Scientist: The site is a largely helical surface where greasy side chains sit beside acidic ones, so a binder must cover the former without stranding the latter away from water. The target is a Fido domain-containing protein from Lacticaseibacillus, and the binder is a nanobody.

Target sequence: MKYLSQSELITINVCLQQEANQRASIRDAKALDYIVRSAHQDVFGQQLYANATDLAIFYFVKLIKKHVFNDGNKRTAYLSFLDCLALNHITFKPDSAQRRQLAELAIHVARVDGEPQSLWNEVKAIVQEMLIK

Starting nanobody: QVQLQESGGGLVQPGGSLRLSCAASGFTSGVLLSYWVRQAPEKGLEWVSTIFYVEDITYYKDSVKGRFTVSRDNAKNTLYLQMNSLKPEDAAQYYCATILRGSGGVPEYRGQGTQVTVSS

How do they meet?

Colleague: Every structure and binding effect here is a computed prediction, with no laboratory measurement behind it. Numbering runs sequentially along each chain, without an antibody scheme. The binder's F52, in CDR2, rests against target I12, C15, L16 and L79, with CDR1 packing alongside. In CDR3, R101 forms a salt bridge with target D83.

Scientist: Does the mutation G104->D strengthen the nanobody's binding?

Colleague: No, predicted binding stays about the same. This CDR3 glycine hydrogen-bonds through its backbone to target S7. Aspartate also bonds to that serine and packs against it, to no evident benefit. The start remains the running best.

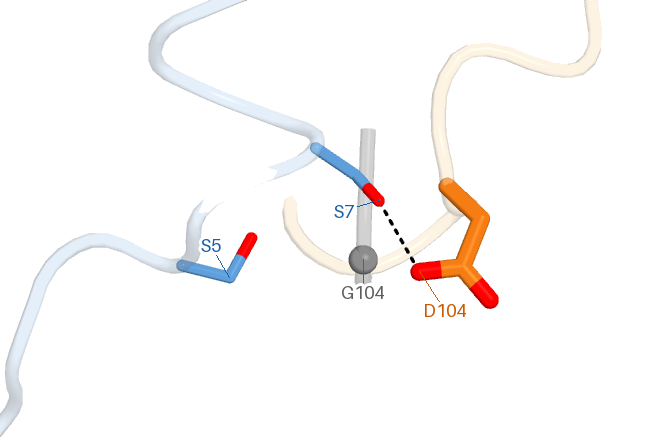
G104->D, with the old residue in gray, the new in orange, and target S5 and S7 in blue. Dashes in these pictures mark polar contacts in a single prediction; only those that persist from model to model count as bonds in the text.

Scientist: Evaluate F52->D: better binder, worse binder, or equivalent?

Colleague: A far worse binder, by prediction. Aspartate replaces the ring in that hydrophobic patch, and no reliable pose emerges. Burying a charge there is probably costly, as is the lost packing.

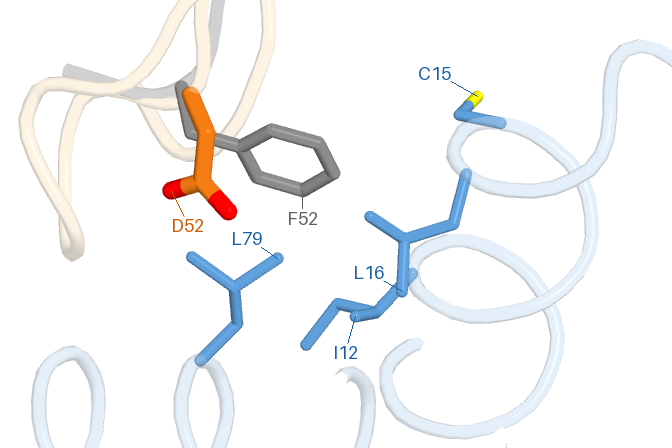
F52->D laid onto the earlier pose, beside target I12, C15, L16 and L79.

Scientist: How's binding affected by F52->I with G104->S?

Colleague: Very negatively, in the model. Both the ring and the glycine bonded to target S7 are replaced, and the binder's placement becomes uncertain. This round cannot separate their effects.

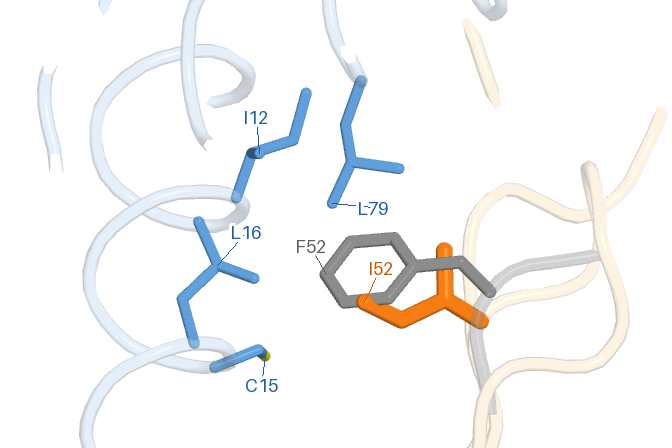
F52->I near target I12, C15, L16 and L79.

Scientist: If the running best acquires G105->E, which direction would binding move?

Colleague: Probably nowhere; the prediction stays flat. This CDR3 glycine only grazes target S5, S7, E8 and T11, and glutamate finds no lasting partner. It isn't kept.

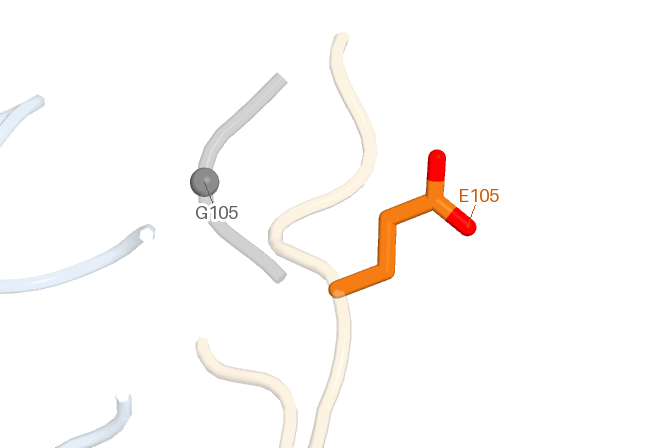
G105->E, with the old binder laid onto the new pose and no target residue close enough to draw.

Scientist: Does F52->I alone strengthen binding?

Colleague: No, predicted binding gets much weaker, with no dependable pose, so this mutation suffices to explain the earlier pair's loss. Isoleucine is hydrophobic, but its shorter, branched shape presumably cannot span the patch as the ring does.

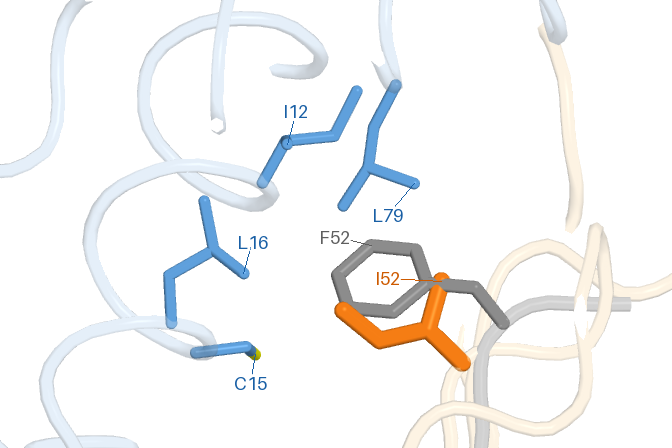
F52->I alone, facing target I12, C15, L16 and L79.

Scientist: Evaluate G102->T with V106->G: better, worse, or equivalent?

Colleague: Predicted to be far worse. In CDR3, G102 makes a backbone hydrogen bond to target E8, while V106 has no persistent contact. The variant has no clear docking position. Threonine might distort the backbone, or the new glycine might loosen the loop.

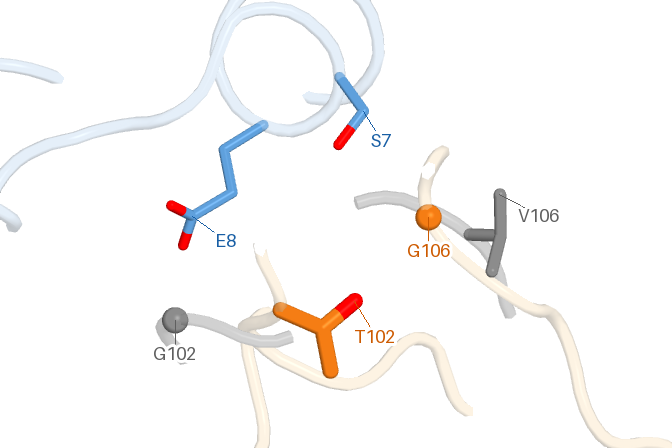
G102->T and V106->G near target S7 and E8.

Scientist: How's binding affected by L33->Q with T50->Q?

Colleague: Negatively, with a large predicted loss. L33 in CDR1 lies against target C15, which T50 in CDR2 just brushes. With the glutamines, the pose is unresolved. Polar amides may suit that nonpolar spot poorly, though either could be responsible.

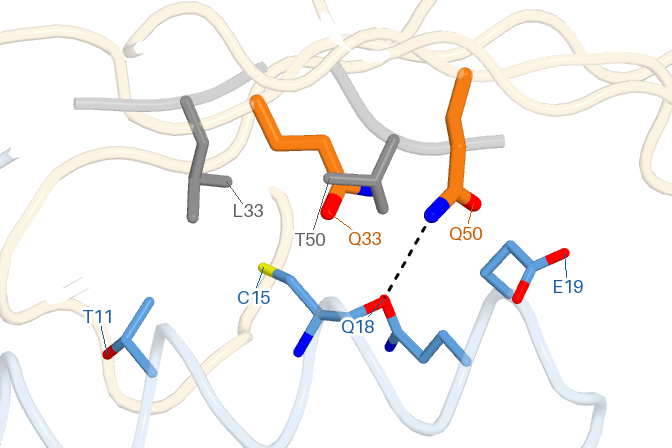
L33->Q and T50->Q beside target T11, C15, Q18 and E19.

Scientist: Suppose the running best acquires I57->N and L100->K. Where does binding go?

Colleague: Sharply downward, the model suggests. I57 in CDR2 skims target Y78 and L79, and L100 in CDR3 skims target E8. The variant cannot be placed reliably, and such light contacts don't explain so large a loss.

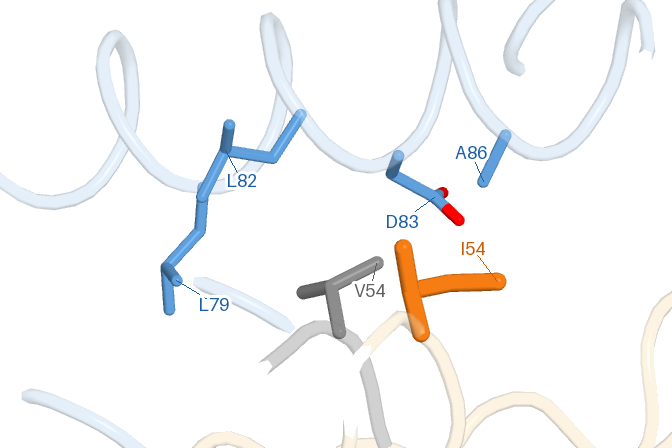
I57->N near target Y78, L79 and L82.

Scientist: Does V54->I with G105->M strengthen binding?

Colleague: No, modelled binding gets weaker. V54 in CDR2 sits against target L82, while G105 is peripheral. Both mutations add bulk, but without a trustworthy pose, neither can be singled out.

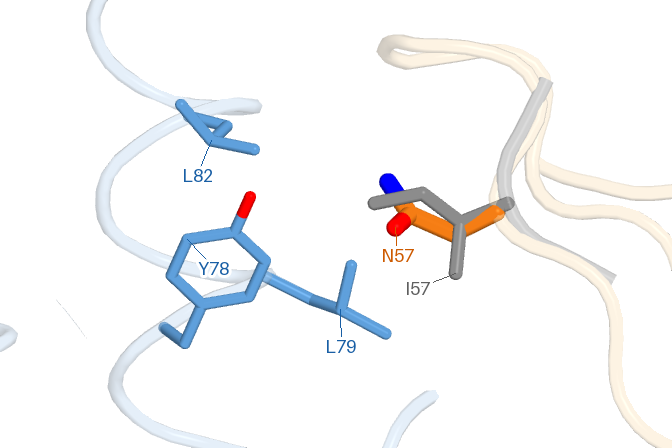
V54->I near target L79, L82, D83 and A86.

Scientist: Evaluate L32->N with G105->L: better, worse, or equivalent?

Colleague: Far worse, as computed. L32 in CDR1 packs against target I12 and D83, whereas the variant has no settled pose. Polar asparagine may be a poor partner for target I12, but leucine replacing the flexible glycine could also hurt.

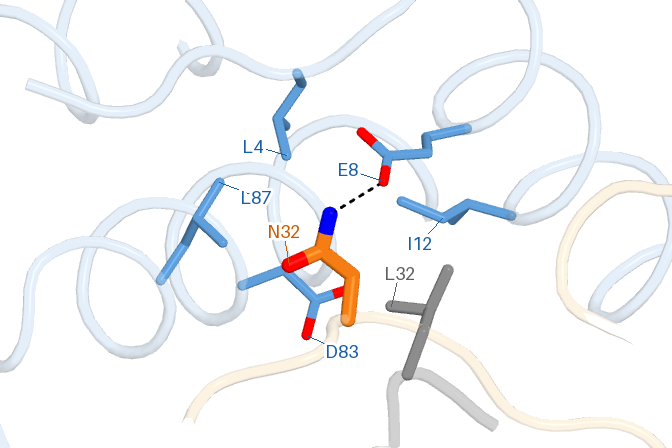
L32->N among target L4, E8, I12, D83 and L87.

Scientist: How's binding affected by E55->P?

Colleague: Negatively, by prediction. E55 in CDR2 lies along target K93 and P94, and proline's contacts are uncertain. Losing the long side chain or constraining the backbone could account for it.

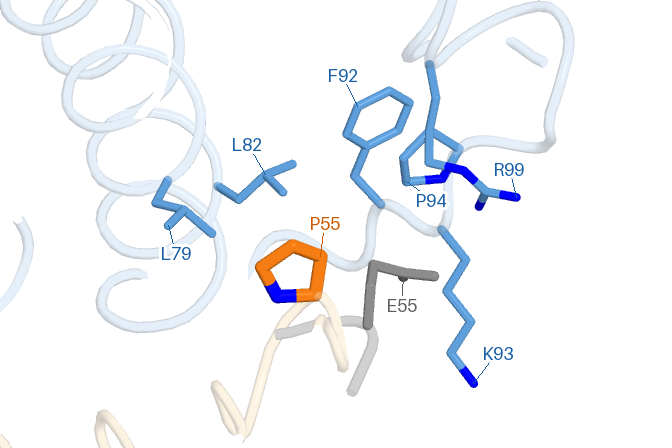
E55->P laid onto the earlier pose, near target F92, K93 and P94.

Scientist: If the running best acquires F52->L, which way would binding move?

Colleague: Downward, most likely, though the predicted loss is smaller than with isoleucine or aspartate. The pose is again doubtful; leucine perhaps replaces only part of the ring's packing. The running best is still the start.

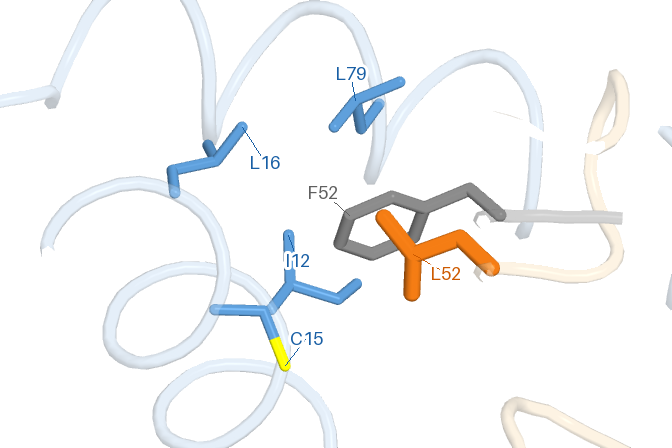
F52->L beside target I12, C15, L16 and L79.

Scientist: Does F52->L with Y59->M strengthen binding?

Colleague: Yes, it strengthens predicted binding, and the pair enters the running best. In CDR2, Y59 contacts target L16, whereas M59 lies across target C15, Q18 and E19. L52 keeps only target C15. The pose shifts: binder V54 gains target L79, and binder E55 hydrogen-bonds to target Y78, while binder L32 and L33 lose their packing.

Since F52->L alone loses, methionine makes the difference here, perhaps because its flexible chain fits the shifted pose. Whether it helps without L52 is unknown.

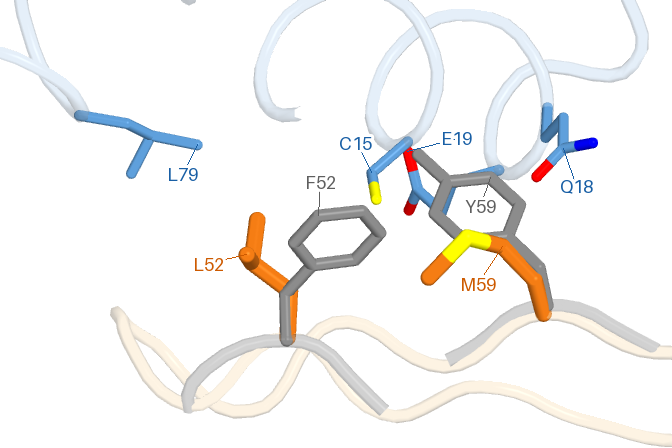
Y59->M and F52->L, with the old binder laid onto the new pose, near target C15, Q18, E19 and L79.

Scientist: Evaluate V54->I on this design: better, worse, or equivalent?

Colleague: A better predicted binder, and it is kept. Valine touches target L79 and L82; isoleucine holds those and reaches target I12 and D83. Its extra carbon may fill space opened by the ring's removal. The earlier loss with this mutation involves both another background and G105->M, so either could explain the contrast.

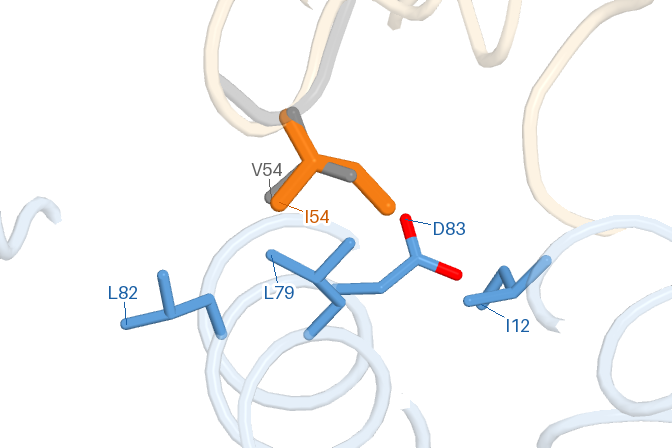
V54->I among target I12, L79, L82 and D83.

Scientist: How's binding affected by L32->F with V106->L?

Colleague: Very positively, in the prediction, and both carry forward. L32 by now only grazes the target, whereas F32 covers target E8, T11 and I12. L106 reaches target S7 and E8, where valine has no stable contact. The larger side chains plausibly close gaps, though their shares are unknown.

The pose shifts again. Binder framework residue W47 gains a hydrogen bond to target Q18 and packing with target E19, and binder M59 adds target L16. Meanwhile binder L52 leaves target C15, and binder E55 stops packing against target Y78 and L79.

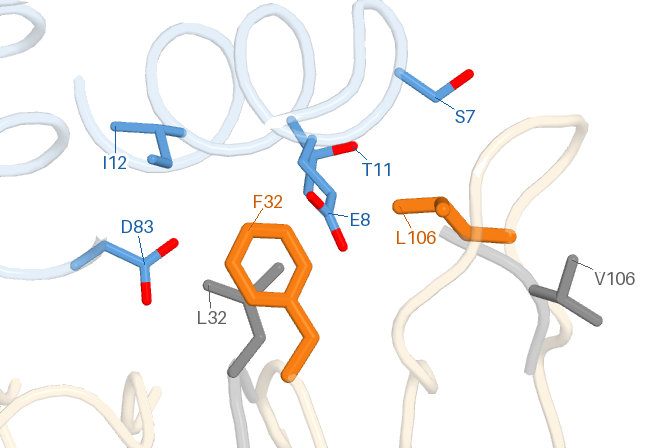
L32->F and V106->L beside target S7, E8, T11, I12 and D83.

Scientist: Which design is best overall?

Colleague: The one carrying L32->F, F52->L, V54->I, Y59->M and V106->L. It is predicted to bind far better than the start, with a confidently modelled interface.

Final nanobody: QVQLQESGGGLVQPGGSLRLSCAASGFTSGVFLSYWVRQAPEKGLEWVSTILYIEDITMYKDSVKGRFTVSRDNAKNTLYLQMNSLKPEDAAQYYCATILRGSGGLPEYRGQGTQVTVSS

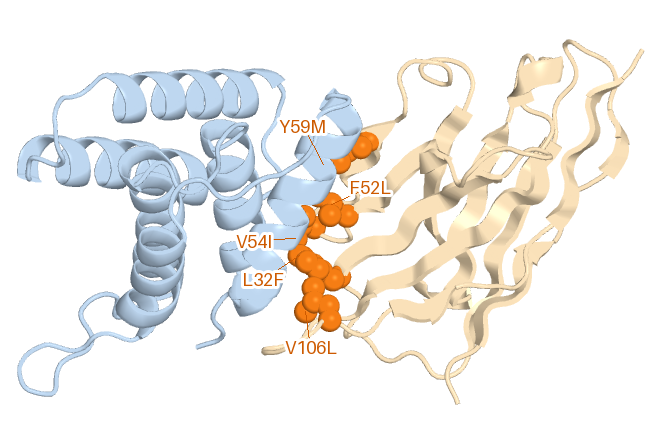
The final complex, with the target pale blue, the binder pale orange, and side chains that differ from the start as orange spheres.

Scientist: What does this target want from a binder?

Colleague: The predictions favor hydrophobic side chains sized to fit its helices: aromatic F32 over target T11 and I12, branched I54 and I57 against target L79, flexible M59 along target C15 and L16, and L106 by target S7 and E8.

Polar partners complete the interface. Binder R101 forms salt bridges with target E8 and D83, and binder K65 with target E19. Binder W47 hydrogen-bonds to target Q18, while the backbones of binder Y60, G102 and G104 engage target E19 and the stretch from S5 to E8.

The predictions disfavor shrinking binder position 52 without a compensating change, and proline at 55. Polar replacements at 32, 33 and 57, and losing glycine at 102, also look risky, though that evidence comes only from pairs. Acidic side chains at 104 or 105 bring no expected gain. Above all, the predictions favor side chains that fit together, since a mutation that loses alone can belong to a better combination.